# Fitting a minibinder to the helical surface of CTR9

The site on the RNA polymerase-associated protein CTR9 posed a problem of mixed chemistry. Its helices displayed aromatic and aliphatic side chains among charged and polar ones, so a binder had to cover nonpolar surface without stranding groups that needed hydrogen bonds. All structures and outcomes here were predicted by computation, and none was measured.

Target sequence: MASVYIPVQNSEEEVRVNLDQLPRDASDILDILKAEQAPLDLWLIIAREYFKQGKVDQFRQILEEGSSPEIDEYYADIRYERIAILNALGAYYSYLGKIETKQREKEEHFILATQYYNKASRIDMHEPSTWVGKGQLLLAKGEVEQASSAFKIVLEGDRDNVPALLGQVVLAPCN

Starting 67-residue minibinder: RDFFRDFSFLSEEELRELFRELLREVRSSGPSGEDRERLRDQFFILVTFFFLVYDDRDLSEFFRELL

Backbone model:
Amino acid sequence: MASVYIPVQNSEEEVRVNLDQLPRDASDILDILKAEQAPLDLWLIIAREYFKQGKVDQFRQILEEGSSPEIDEYYADIRYERIAILNALGAYYSYLGKIETKQREKEEHFILATQYYNKASRIDMHEPSTWVGKGQLLLAKGEVEQASSAFKIVLEGDRDNVPALLGQVVLAPCN
Amino acid sequence: RDFFRDFSFLSEEELRELFRELLREVRSSGPSGEDRERLRDQFFILVTFFFLVYDDRDLSEFFRELL
């Protein structure tokens, strides 16, 4: 029975959000998150809970709003959670692109994934999780050599990165 | 249809076990185009799901408990 508490601006009060009873329409939660200028980690917690309940459209809607220009500008000093939102959206569209059978929609998803990962790199060009994500996107597109190169870049900056180490082994040519 | 719905109930421990299985198969796999393709898809799905649901700051802790 988990709940999160959204602080009310200019008050000691809080809005309780019961994660077991999230509204069907994500706009109800978004209205509160935006009105109270809630910390971005609460946006992530709520979006991930929607995802865990199979409500993937609500997950996407919350994160896309959290990455919108207005919201992004308000949280400009926040680095980590902005990158986490963008990387999650990149992963989301990489997966949609991988499973999509209609070629035009497949490419549209891959373009969005690229855009979200590039936005994350503009905040921190050295973030290892973003480079792992870019490698995953390349793998979803079938670009195995480029994906391997991206994981190699991760390992240059984070030599103990397990997804990148796994990627090097899984993508290695057979001997 | 929404493949994510099939994975929405995956607990942290279930995800860790799937990574353990992947690691076992990668270490024991011989050269095979079809096995490699399947392992690459499993790798893609597991890592992607981790980054959708978990904070990347927990990455080291998650994988330390895997090993």

Each mutant was compared with the parent sequence, the best design up to that point. Residues belong to the binder unless assigned to the target, CTR9.

## 1. Arg5→Val/Asp55→Tyr

Arg5→Val/Asp55→Tyr was predicted to impair binding. Position 5 had no stable contact in either form. In a loop, Asp55 had grazed target Arg48 and Tyr80, whereas tyrosine reached target Leu44, Ala84 and Ala88. Neighbouring Asp56 lost its hydrogen bond to target Ser129, so accommodating the ring may have cost more than it gained.

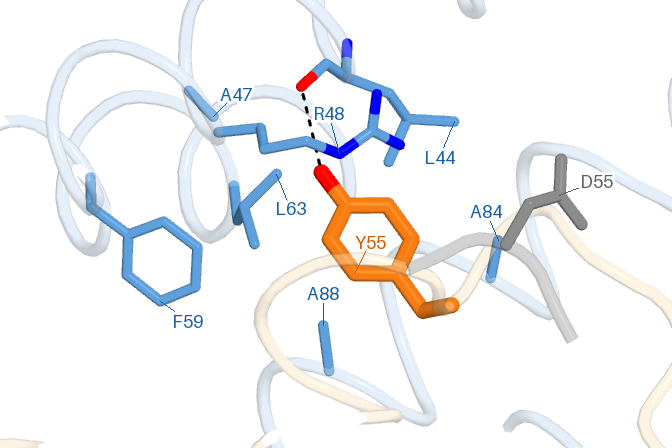
Asp55→Tyr is shown near target Leu44, Arg48, Ala84 and Ala88, with the old side chain gray, the new one orange and target residues blue. Each close-up shows one of several predicted models, with close polar atoms joined by dashes; a bond that most other predictions lack is treated as absent in the text.

## 2. Ser8→Glu/Phe44→Tyr

Ser8→Glu/Phe44→Tyr left predicted binding about the same, and the parent sequence stayed. Glu8 added a hydrogen bond to the backbone of target Gly54. Tyr44 kept most of the phenylalanine's contacts and hydrogen-bonded to target Ser94 and Tyr95. The new bonds perhaps only repaid the cost of removing water from polar groups.

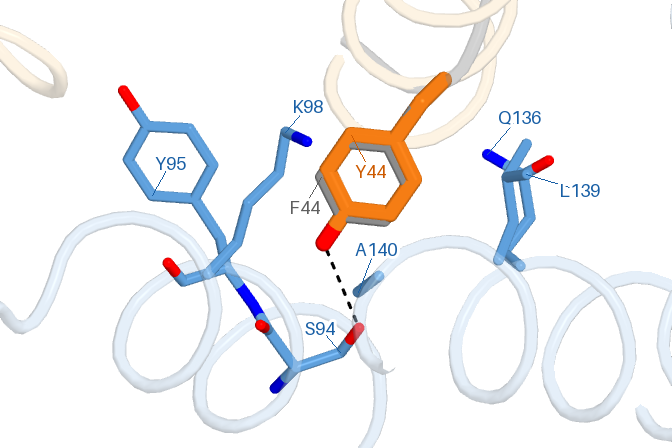
Phe44→Tyr is shown among target Ser94, Tyr95, Lys98 and Gln136.

## 3. Arg36→Leu/Arg57→Ile

With Arg36→Leu/Arg57→Ile, the modelled interface deteriorated. Arg36, in helix 3, had hydrogen-bonded to the target backbone at Val169, Val170 and Ala172. Arg57, in helix 4, had formed a salt bridge with target Glu81. Aliphatic side chains could supply neither interaction, and either loss may have mattered.

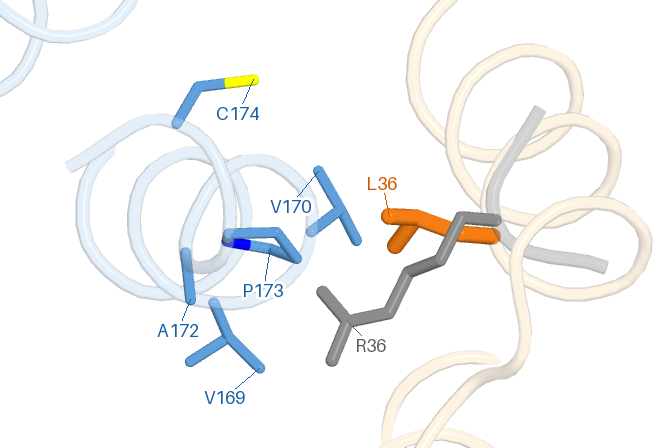
Arg36→Leu appears with target Val169, Val170, Ala172 and Cys174.

## 4. Val26→Leu/Phe51→Val

The Val26→Leu/Phe51→Val mutant was predicted to bind more tightly and became the parent sequence. In helix 2, the longer Leu26 rested against target Val170 instead of Val169. In helix 3, Val51 gave up the ring's contact with target Val132 and only brushed target Ala91. Nearby, Asp56 escaped the like charge of target Glu127 and hydrogen-bonded to target Asn87. Removing bulk may have let this region settle, although neither substitution was tested alone.

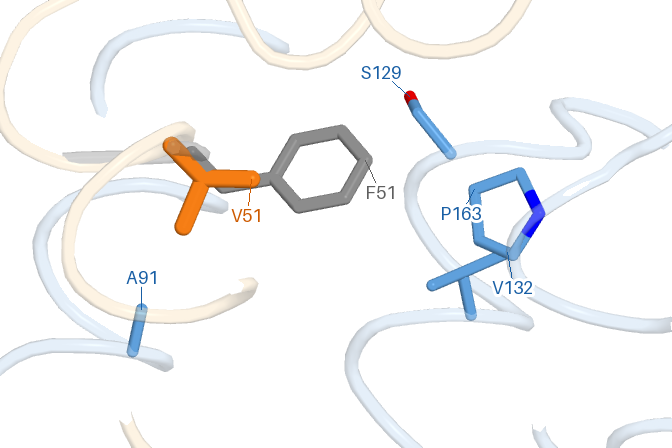
Phe51→Val is drawn with target Ala91, Ser129, Val132 and Pro163.

## 5. Ser8→Pro/Phe63→Tyr

Ser8→Pro/Phe63→Tyr was roughly equivalent by the score and was not retained. Pro8 met target Phe51 and Lys52, where this parent's serine had no lasting contact. Tyr63 preserved the ring's contacts with target Val162 and Pro163 but lost target Leu166. Gains and losses may have cancelled.

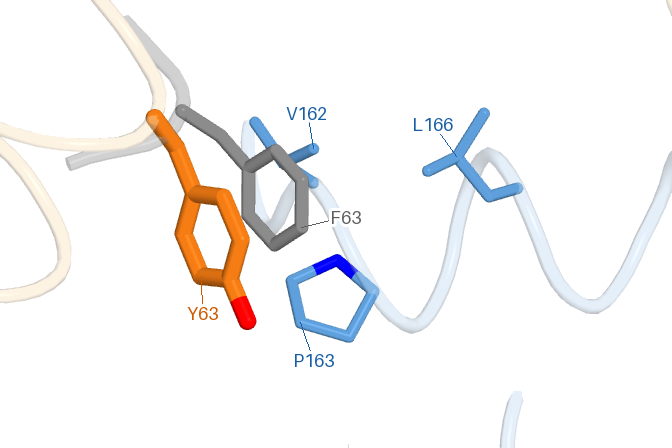
Phe63→Tyr is shown beside target Val162, Pro163 and Leu166.

## 6. Phe9→Ile/Phe44→Tyr

Phe9→Ile/Phe44→Tyr was expected to hurt. Neither residue at position 9 engaged the target consistently, yet the binder shifted, and Tyr44 lacked the parent's contacts with target Ser94 and Tyr95. Since tyrosine had been tolerated in mutant 2, the cause may have been Ile9 or the changed parent sequence.

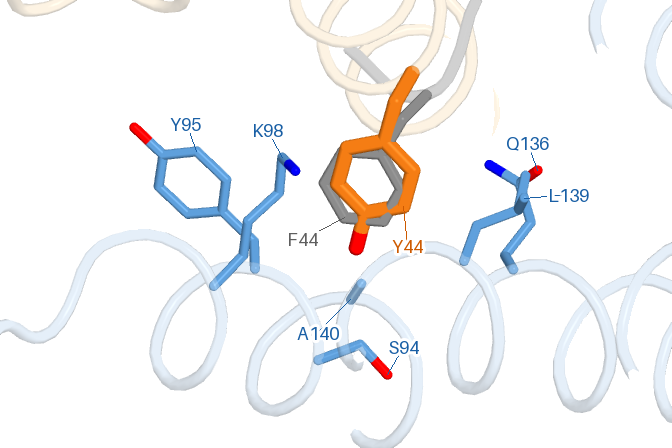
Phe44→Tyr appears with target Ser94, Tyr95, Lys98, Gln136 and Ala140.

## 7. Phe9→Tyr/Arg57→Phe

Phe9→Tyr/Arg57→Phe proved inferior by the score. Position 9 again had no regular partner. Arg57 had lain against target Tyr80 and paired with target Glu127, while phenylalanine held neither. The missing salt bridge was a plausible cause.

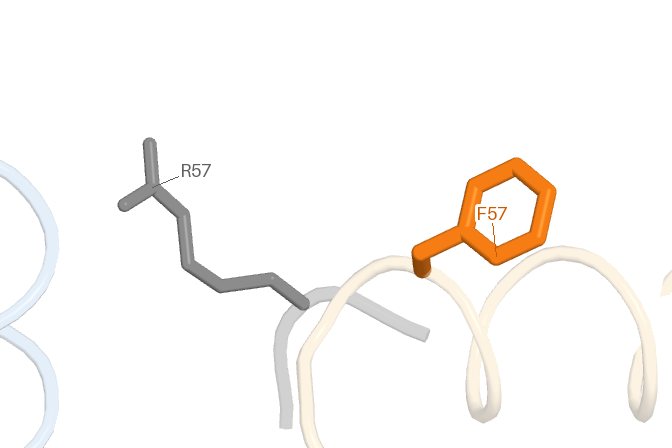
Arg57→Phe is shown with the old binder laid onto the new pose and no target residue near enough to draw.

## 8. Leu39→Arg/Asp55→Pro

The Leu39→Arg/Asp55→Pro mutant was predicted to bind more weakly. Position 39 only skimmed target Val170 before and after. Proline traded the hydrogen bond from Asp55 to target Tyr80 for contact with target Leu44. As in mutant 1, the contacts of Asp56 were rearranged, suggesting that aspartate at 55 helped position this loop.

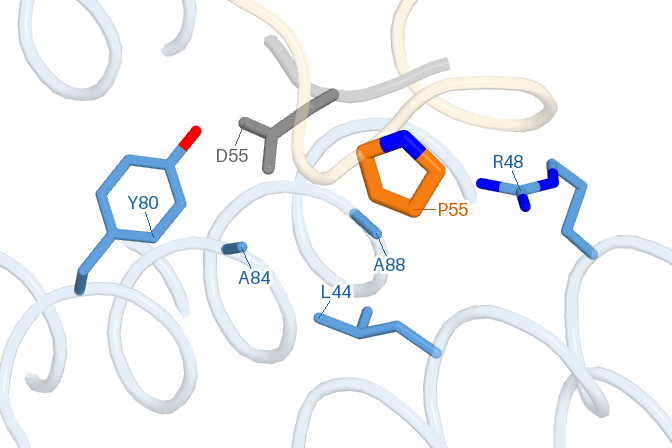
Asp55→Pro is drawn near target Leu44, Arg48 and Tyr80.

## 9. Val51→Leu/Arg57→Glu

Val51→Leu/Arg57→Glu was predicted to impair binding. Leucine restored the contact with target Val132 that valine lacked. Glu57 made a backbone hydrogen bond to target Tyr80 but forfeited the salt bridge to target Glu127. Negative charge probably suited this acidic neighbourhood poorly, though renewed bulk at 51 could also have contributed.

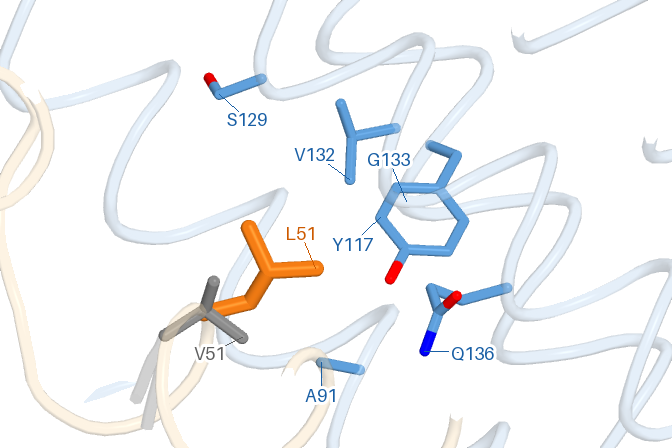
Val51→Leu is shown among target Ala91, Ser129, Val132 and Gln136.

## 10. Arg36→Ser/Arg57→Asp

After Arg36→Ser/Arg57→Asp, the modelled interface deteriorated sharply. Arg36 had bonded to the backbone of target Val169, and Arg57 had paired with target Glu127. Neither short replacement kept a stable contact, so the binder apparently lost two separate polar anchors at once.

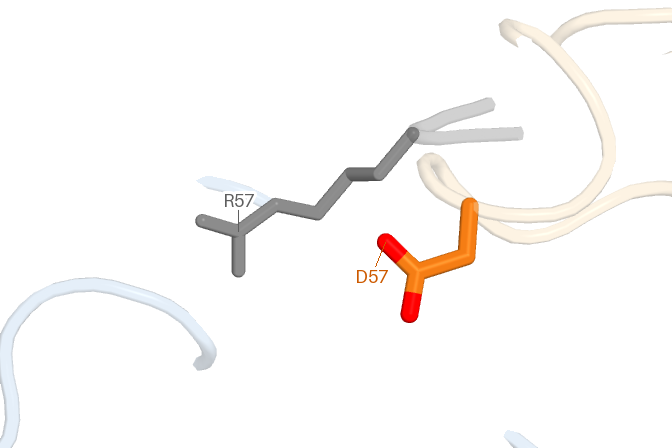
Arg57→Asp is shown with the old binder superimposed on the new pose and no target residue within drawing range.

## 11. Phe43→Tyr/Val47→Gln

Phe43→Tyr/Val47→Gln was predicted to improve binding, and both substitutions entered the parent sequence. Tyr43 remained against target Leu139, Leu166 and Val170 while giving up target Gln136, Phe151 and Gly167. One helical turn away, Val47 had simply rested against target Gln136, and glutamine added a hydrogen bond to it. Matching one amide with another may explain the gain, but the two contributions were not separated.

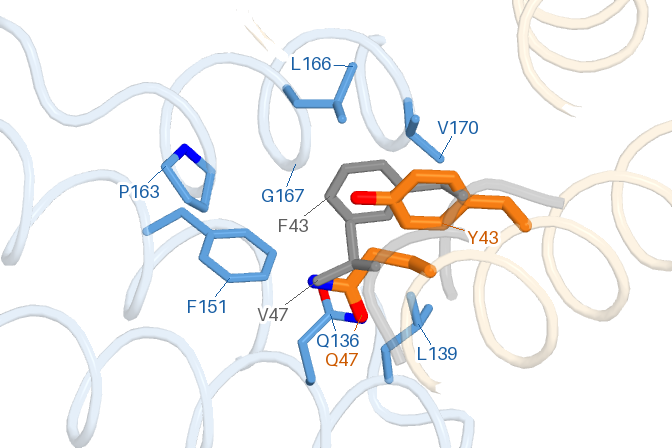
Phe43→Tyr/Val47→Gln appears with target Gln136, Leu139, Leu166 and Val170.

## 12. Phe4→Val/Arg36→Ile

Phe4→Val/Arg36→Ile was expected to hurt greatly. In helix 1, Phe4 had contacted the rings of target Phe51 and Tyr95. Valine kept the former and met target Val56, but seemed too small to span both rings. Ile36 exchanged a glancing contact with target Cys174 for one with target Val170, and it also removed a positive charge.

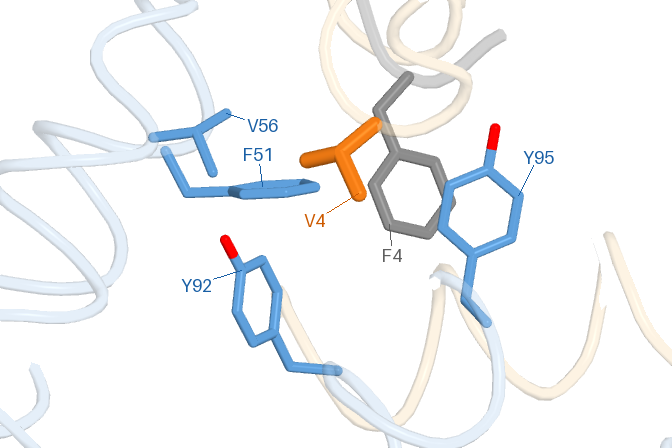
Phe4→Val is drawn with target Phe51, Val56, Tyr92 and Tyr95.

## 13. Arg27→Met/Val53→Glu

Arg27→Met/Val53→Glu was far inferior by the score. Methionine lost the arginine's contact with target Val169. Glu53 stayed against target Phe51 and Lys52, as valine had, but formed no salt bridge with the lysine. An uncompensated charge against an aromatic surface may have been costly.

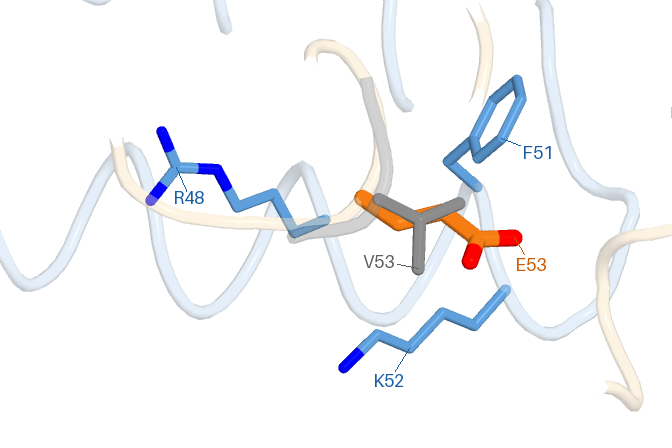
Val53→Glu is shown beside target Arg48, Phe51 and Lys52.

## 14. Phe4→Val/Ser8→Pro

The Phe4→Val/Ser8→Pro mutant was predicted to bind much more weakly. The binder shifted, position 4 left target Phe51 and Tyr95 for target Gly54, and Pro8 lost the serine's faint contacts. Proline can disrupt a helix, but its tolerance in mutant 5 made the missing ring the likelier cause.

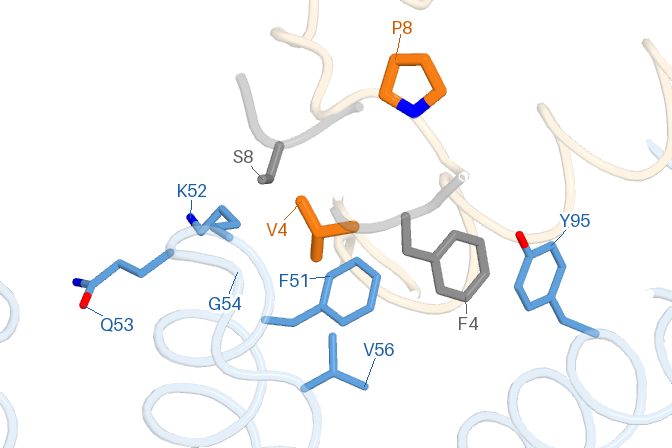
Phe4→Val/Ser8→Pro appears with target Phe51, Lys52, Gly54 and Tyr95.

## 15. Gly30→Pro/Arg36→Ile

Gly30→Pro/Arg36→Ile was predicted to impair binding severely. Loop position 30 had no persistent contact in either form, and Ile36 settled against target Val170, whereas arginine had only grazed target Cys174. These local contacts did not explain so large a decline, though proline may have strained the loop.

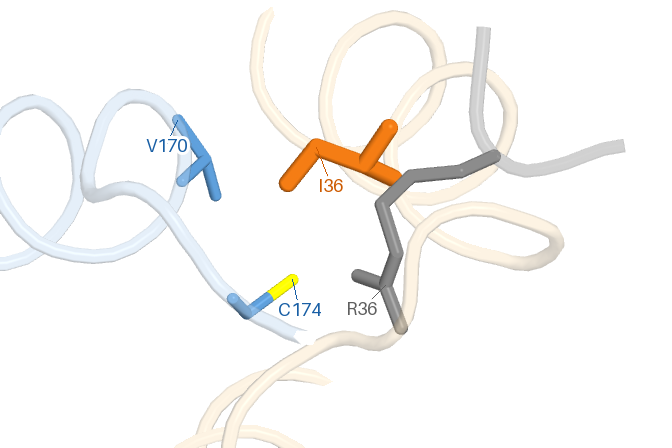
Arg36→Ile is drawn near target Val170 and Cys174.

## The resulting design and the site's preferences

The best design was mutant 11, which carried Val26→Leu/Phe43→Tyr/Val47→Gln/Phe51→Val. It was predicted to bind far more tightly than the starting design, and its interface was modelled with confidence.

Final sequence: RDFFRDFSFLSEEELRELFRELLRELRSSGPSGEDRERLRDQYFILQTFFVLVYDDRDLSEFFRELL

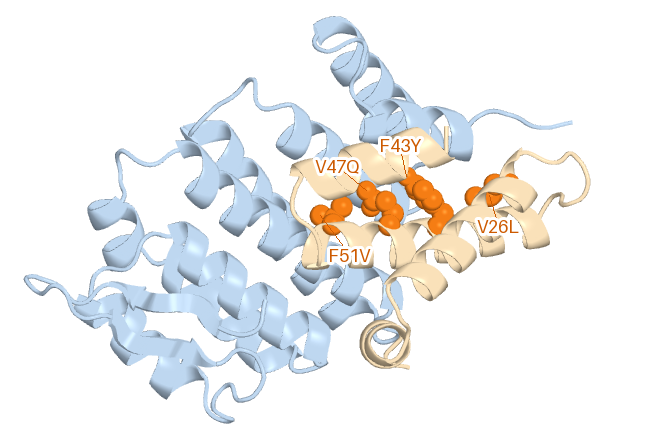
The whole final complex shows the target in pale blue and the binder in pale orange, with side chains that differ from the start as orange spheres.

The predictions favored nonpolar cover over two target regions, bridged by the binder's third helix. Phe4, Phe44, Phe49, Leu52 and Val53 covered the aromatic surface around target Phe51, Tyr92 and Tyr95. Leu23, Leu26, Tyr43 and Phe63 covered the aliphatic surface around target Leu166 and Val170. Polar side chains had specific partners: Gln47 with target Gln136, Asp41 with target Lys98, and Arg40 with the target backbone at Val170 and Leu171. Several of these positions were never varied, so their roles rested on modelled contacts alone.

The predictions also favored a compact valine at binder position 51, aspartate at 55 and arginines at 36 and 57, even though these were not prominent contacts in the final model. Because substitutions always came in pairs, these preferences remained inferences. Within that limit, the models argued against shrinking Phe4, placing an acid at 53, replacing Arg36 or Arg57, or putting proline into the loops at 30 and 55.